# A nanobody against bacterial ribosomal protein bL21

The starting design was a 122-residue nanobody that sat across strands and loops of the bacterial large ribosomal subunit protein bL21.

Target sequence: MTDKEKVKDAYAVVLTGGKQYMVKENDTVEVELLGAEAGEKIELDSVLALSDGKNLQVGNPVIKDAKVSCTVVDNIKGKKVINFKKKRRKGYKRKMGHRQNLTVLQVNSIK

Starting nanobody: EVQLVESGGRLVRTGGSLRLSCAASGFTSSILLMGWFRQAPGKEREVVAAIFWKFDKTWHADSVKGRFTISRDNAKNTVYLQMNSLKPEDTAVYYCAAHTYDPSSGKLYAYWGQGTQVTVSS

Backbone model:
Amino acid sequence: MTDKEKVKDAYAVVLTGGKQYMVKENDTVEVELLGAEAGEKIELDSVLALSDGKNLQVGNPVIKDAKVSCTVVDNIKGKKVINFKKKRRKGYKRKMGHRQNLTVLQVNSIK
Amino acid sequence: EVQLVESGGRLVRTGGSLRLSCAASGFTSSILLMGWFRQAPGKEREVVAAIFWKFDKTWHADSVKGRFTISRDNAKNTVYLQMNSLKPEDTAVYYCAAHTYDPSSGKLYAYWGQGTQVTVSS
């Protein structure tokens, strides 16, 4: 009897929005905003490295035919920085309200 | 000009150990990844280990897991491959590679060293 290890333990390193992400099949990942709607299927095509579970392929510098298929789960604004206190316990003088616009992706497949 | 210089390849006996070095110089861009590849005679080039520079994370091929370790020098753009429990199947030319990203141009670059021969004898 042979128990097989999971062969589809694939991952990719992608560049999107000027930032790198290491993603695996079935991951949920937050990336720079992509301008896509929830439920939409998209492909990330700036793939720097790609693993199929046994081997790693490294691009030169991009793997030309590699794509990471994703479904957009949501578009979110980043957390506001609300938990602030001045040096004294004098109340809530300062609100830090920077929000980072993000797209939440479900990684469907890496090929 | 960007250069990757491998060193440390030589003839060793089965069961022996060897440490490869790859010194990177001339970079004006951010390093994204550095890695070690090998190519045995009559075979395709395969990745052996990689370090994703900004994540400070490593990857090793299953065929070398537990025997080879990629690492880097904190103060230098240098990566190492510590090779233990060497087998004749590890005989190959070993190459260093690097990916860089230039945010001012938005371009990605890949660089390769010239290779260093590792030969493992019975």

Residues are numbered sequentially along each chain, not by an antibody scheme. In the nanobody's CDR1, L32 lay against target Q20. In CDR2, F52 met target V13 and M22, F55 met target Q20 and Y21, and W59 met target N55 and L56. Framework residues F37 and V47 touched target V58 and L56, respectively. In CDR3, H99 hydrogen-bonded to the backbone of target G59, while Y101, L108 and A110 together covered target L15, L48, N60 and P61.

Every structure here, and every gain, loss or lack of change in binding, was computed rather than measured. Each mutant was made from, and compared with, the best design so far, called the template.

## CDR3 and the neighboring loops

Predicted binding by the H99N mutant surpassed that of the starting design. Asparagine kept the hydrogen bond to the backbone of target G59 and the contact with target P61, but no longer pressed against G59. A smaller polar side chain may have fitted this loop more easily. Nanobody D62 also gained a contact with target K54, and H99N entered the template.

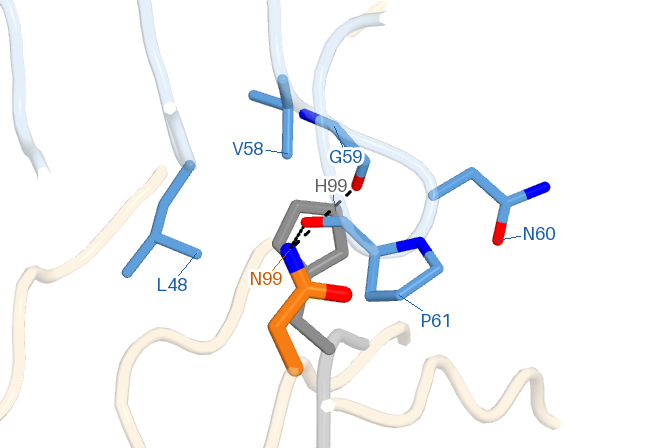
H99N beside target G59, N60 and P61, with the old side chain in gray, the new one in orange and target residues in blue. Each close-up shows one of several predicted models, with close polar atoms joined by dashes; some don't hold up in repeat predictions, and the text doesn't count them.

Next to the template, the T28I/Y109N mutant was predicted to bind about equally well. Nanobody position 28 made no lasting contact with either side chain, and position 109 only grazed target P61 before and after. Neither substitution was kept.

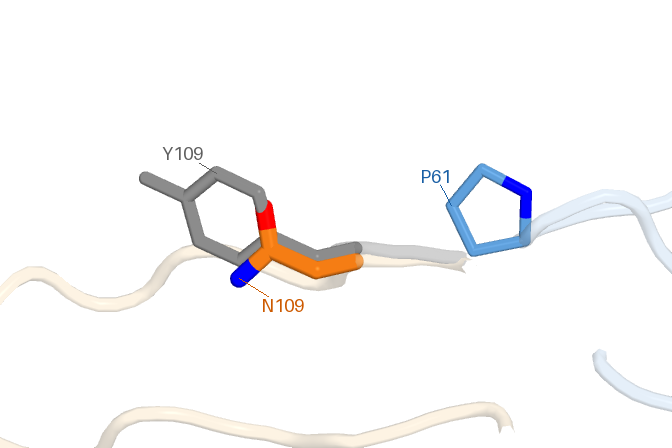
Y109N beside target P61.

Judged against the template, F52W diminished computed binding. Phenylalanine had reached target V13, M22, A49 and L56, whereas tryptophan retained only V13 and M22. Nanobody K54 also lost its hydrogen bond to the backbone of target Q20. The larger ring apparently could not settle into the same hydrophobic patch, and F52 stayed.

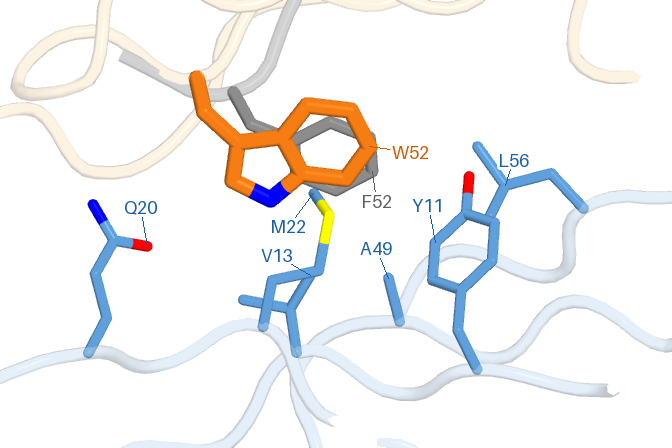
F52W among target V13, M22, A49 and L56.

With P103A and L108I adopted, the target was expected to be held about as tightly. Nanobody position 103 had no stable contact in either form, and isoleucine at 108 met target L15, L48 and P61, just as its isomer leucine had. The template was unchanged.

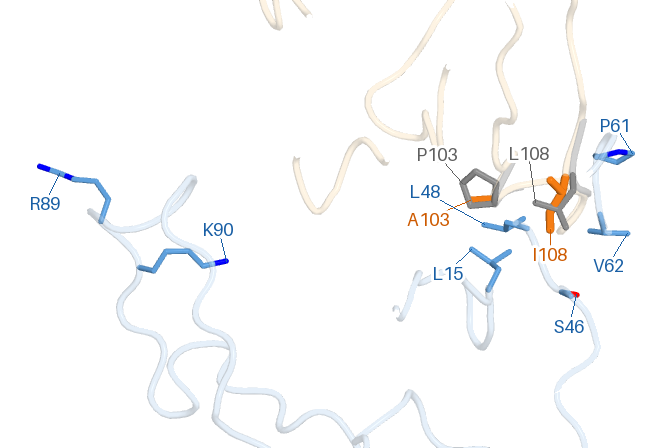
L108I and P103A, shown with target L15, L48, P61, R89 and K90.

Modelled binding by the L108V mutant resembled that of the template. The shorter valine kept target L48 and P61 but fell short of L15, suggesting that this particular contact was dispensable. Leucine was retained.

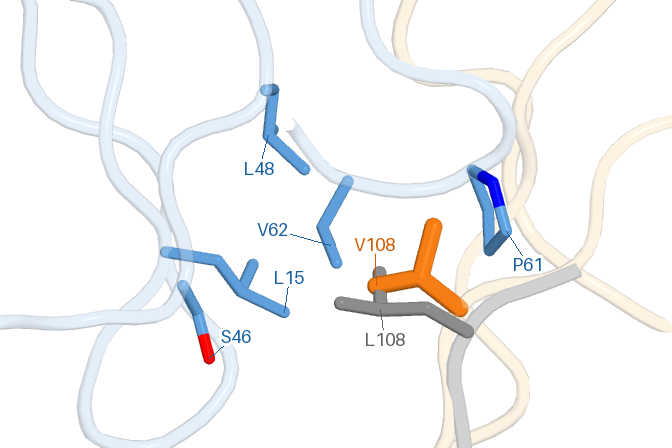
L108V near target L15, L48 and P61.

Next to the template, the S29D/Y101P mutant was predicted to bind far worse. Nanobody S29 had made no lasting contact, while Y101 had rested on target L15 and G18. The mutant could not be placed reliably on the target and was discarded. Proline removes the aromatic ring and constrains the backbone, making it the likelier cause, but its effect was not separated from that of the new charge.

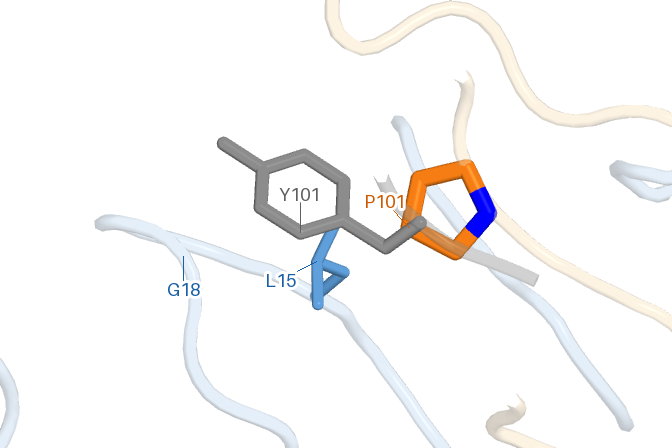
Y101P, laid onto the earlier design's pose, beside target L15 and G18.

## CDR2 and the edges of the interface

Judged against the template, A50R greatly diminished predicted binding. The alanine had only brushed target L56, and no dependable binding arrangement emerged with arginine. A long, charged side chain probably could not be accommodated beside this hydrophobic surface. A50 stayed.

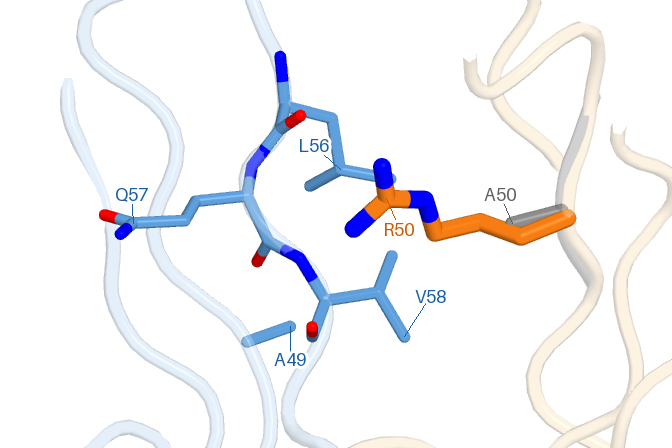
A50R, laid onto the earlier design's pose, near target A49, L56 and V58.

Had K57G and N99F been adopted, the predicted hold on the target would have been far weaker. Glycine removed the contact between nanobody position 57 and target M22. Phenylalanine at 99 spread over target V58, G59, N60 and P61 but gave up the hydrogen bond to G59. Nanobody L32 and K54 gained contacts with target Q20, while nanobody F52 lost target M22 and nanobody D62 lost target K54. Covering a polar backbone without bonding to it may have been costly, although neither substitution was tested alone.

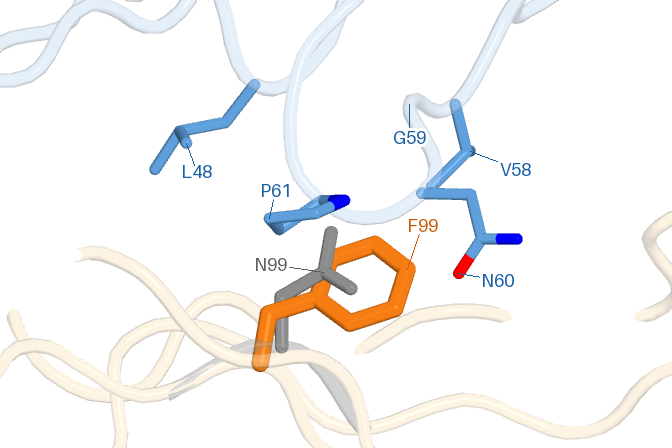
N99F beside target V58, G59, N60 and P61.

Computed binding by the T28Q mutant was much like that of the template. Neither side chain engaged the target consistently. The hydrogen bond from nanobody K54 to target Q20 disappeared without evident penalty, hinting that it contributed little. T28 was retained.

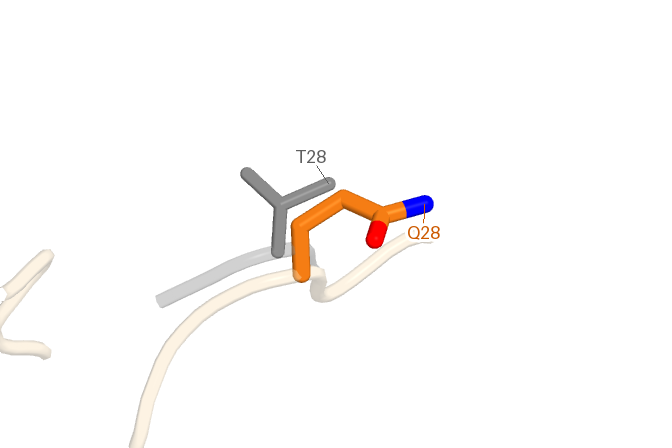
T28Q, with no target residue close enough to be drawn.

Next to the template, the K54G/K57F mutant was predicted to bind better. Phenylalanine at 57 kept the contact with target M22 and added target Y11, both suitable partners for an aromatic ring. Glycine at 54 lost the hydrogen bond to target Q20, but the backbone of nanobody L32 gained one to that residue. Nanobody F52 lost contact with target M22 and L56. The new aromatic packing plausibly helped, though the credit could not be divided. Both substitutions joined H99N in the template.

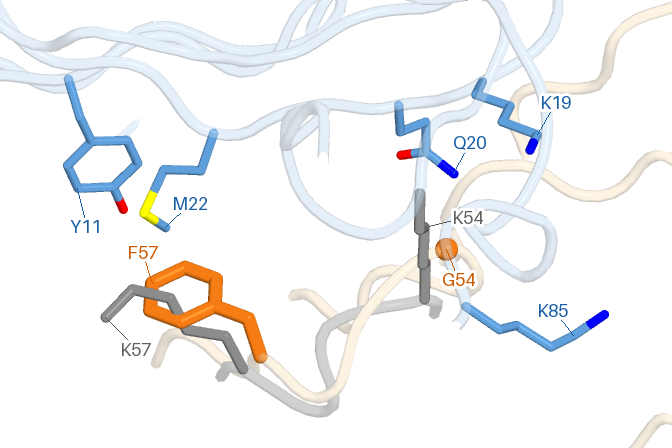
K57F and K54G, shown with target Y11, Q20 and M22.

## The surfaces around target P61 and Q20

Judged against this new template, L108V again conferred no appreciable change in predicted binding. Valine exchanged target L15 for V62 while keeping L48 and P61, and nanobody W112 gained a contact with target N60. Position 108 seemed tolerant of different aliphatic shapes, and leucine remained.

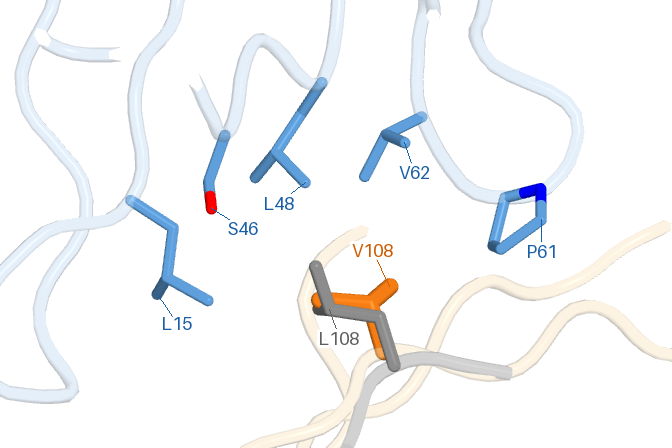
L108V near target L15, L48, P61 and V62.

With F55Y and L108I adopted, the target was expected to be held more weakly. Tyrosine at 55 hydrogen-bonded to the backbone of target Q20, Y21 and M22 but lost target V13, and nanobody L32 no longer packed against Q20. Isoleucine at 108 kept leucine's contacts and added target V62. Because L108I had been tolerated in an earlier pair, tyrosine was the more probable cause. Its hydrogen bonds may not have repaid the lost packing and the cost of removing water from a hydroxyl group. The pair was dropped.

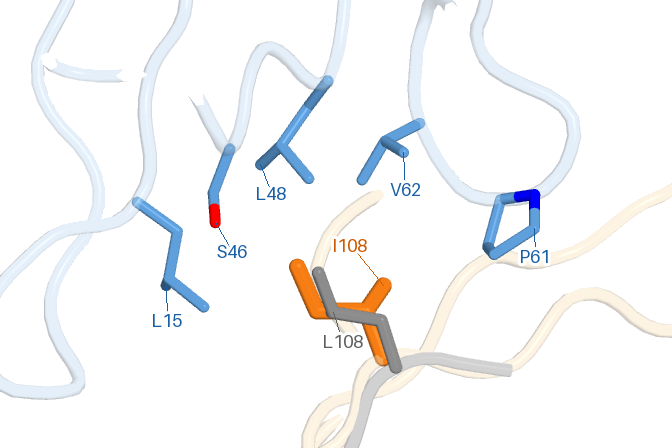
L108I near target L15, L48, P61 and V62.

Predicted binding by the Y109F mutant trailed far behind that of the template. Tyrosine had only skimmed target P61, yet without its hydroxyl the nanobody had no reliable placement. The contacts did not explain this, particularly as asparagine had been tolerated here earlier. Y109 stayed.

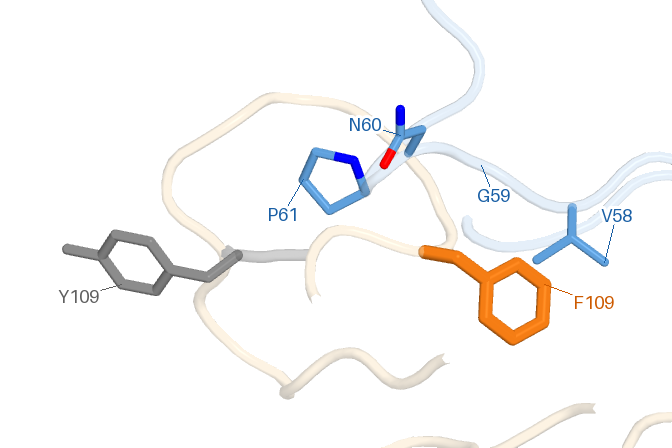
Y109F, laid onto the earlier design's pose, near target G59, N60 and P61.

Next to the template, the N99H reversion was computed to bind worse. In this template, asparagine hydrogen-bonded to the backbone of both target G59 and P61, whereas histidine bonded only to G59 and again pressed against it. New contacts from nanobody F52 to target L56 and from nanobody G54 to target Q20 evidently did not compensate. Asparagine, now preferred in two backgrounds, was kept.

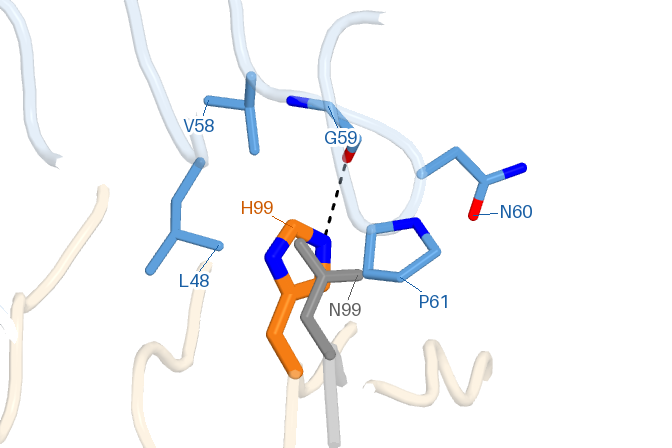
N99H beside target G59, N60 and P61.

Judged against the template, L33M left modelled binding essentially unchanged. Leucine had lightly touched target L48 and V58. Methionine settled against V58, and nanobody F52 regained target L56, but the added packing brought no clear benefit. The substitution was not carried forward.

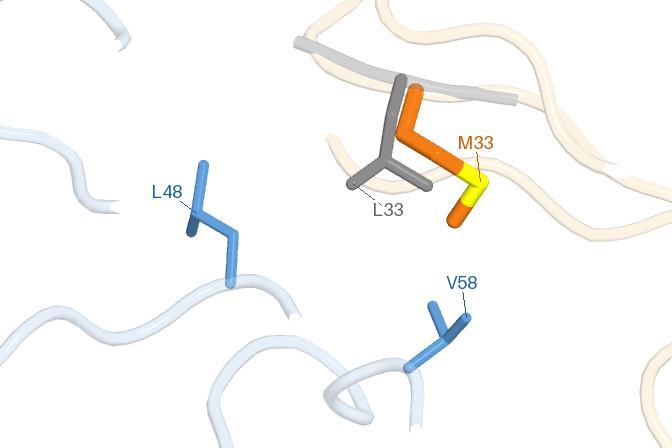
L33M beside target L48 and V58.

With F55I adopted, the target was expected to be held more tightly. Isoleucine met the same target residues as phenylalanine, V13, Q20, Y21 and M22, while nanobody D62 lost target K54 and nanobody L108 lost target L48. The contacts alone did not account for the gain, though a compact, branched side chain may have fitted the strands more closely. F55I entered the template.

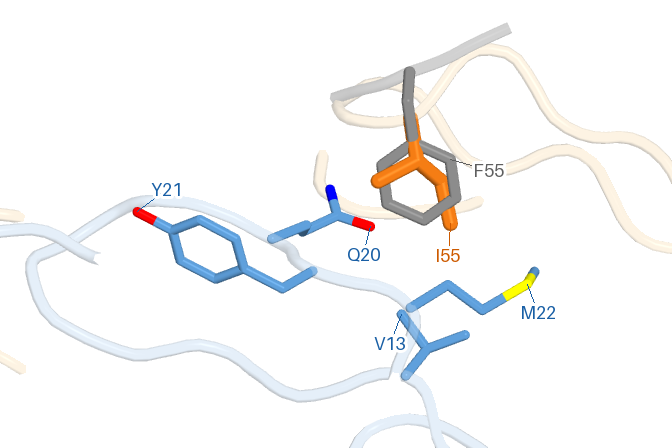
F55I among target V13, Q20, Y21 and M22.

Predicted binding by the N99L/Y109V mutant trailed that of the template. Leucine at 99 lay against target L48, G59 and P61 but could not make asparagine's hydrogen bonds. Valine at 109 grazed target P61 as tyrosine had, and nanobody D62 and L108 regained target K54 and L48, respectively. The lost hydrogen bonds offered an explanation consistent with the other mutants at 99, but Y109V could also have contributed. Neither was kept.

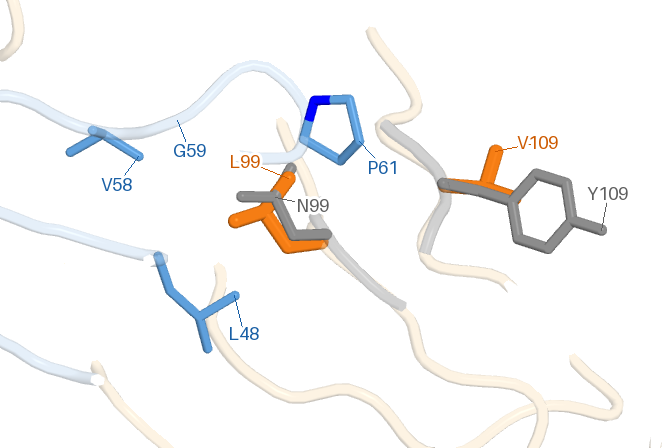
N99L and Y109V, shown with target L48, V58, G59 and P61.

## The interface as a whole

The best design carried K54G, F55I, K57F and H99N. Its predicted binding far surpassed that of the starting nanobody, and its interface was modelled with confidence.

Final nanobody: EVQLVESGGRLVRTGGSLRLSCAASGFTSSILLMGWFRQAPGKEREVVAAIFWGIDFTWHADSVKGRFTISRDNAKNTVYLQMNSLKPEDTAVYYCAANTYDPSSGKLYAYWGQGTQVTVSS

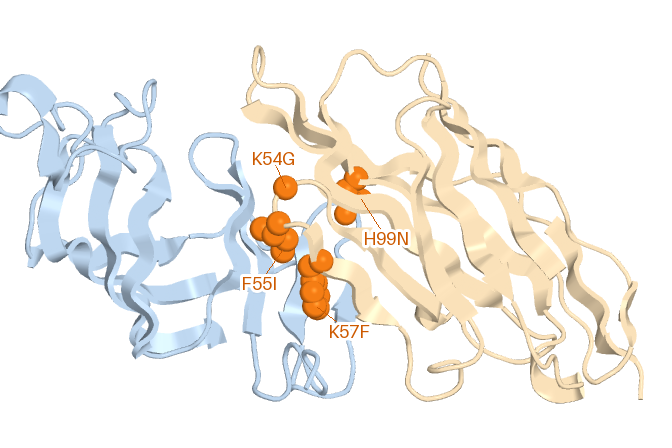
The whole final complex, with the target in pale blue, the nanobody in pale orange and the side chains that differ from the start as orange spheres.

The predictions favored hydrophobic coverage of the target's strands, combined with a polar anchor on its G59–P61 loop. In CDR2, this meant isoleucine at 55 against target V13 and Q20–M22, and phenylalanine at 52 against target V13, A49 and L56. Phenylalanine at 57, introduced together with glycine at 54, covered target Y11 and M22. In CDR3, the preferred anchor was asparagine at 99, small and able to hydrogen-bond to the target backbone.

Nanobody L32, L33, F37, W59, Y101, A110 and W112 also lined the interface, though most were never varied. Position 108 accepted leucine, isoleucine or valine, and changes at 28 made little difference.

The predictions argued against a larger ring at 52, arginine at 50, histidine at 99 and, for unexplained reasons, phenylalanine at 109. On the weaker evidence of paired substitutions, they also disfavored hydrophobic residues at 99, tyrosine at 55 and proline at 101. Side chains suited to the local shape and polarity appeared to matter more than simply adding contacts.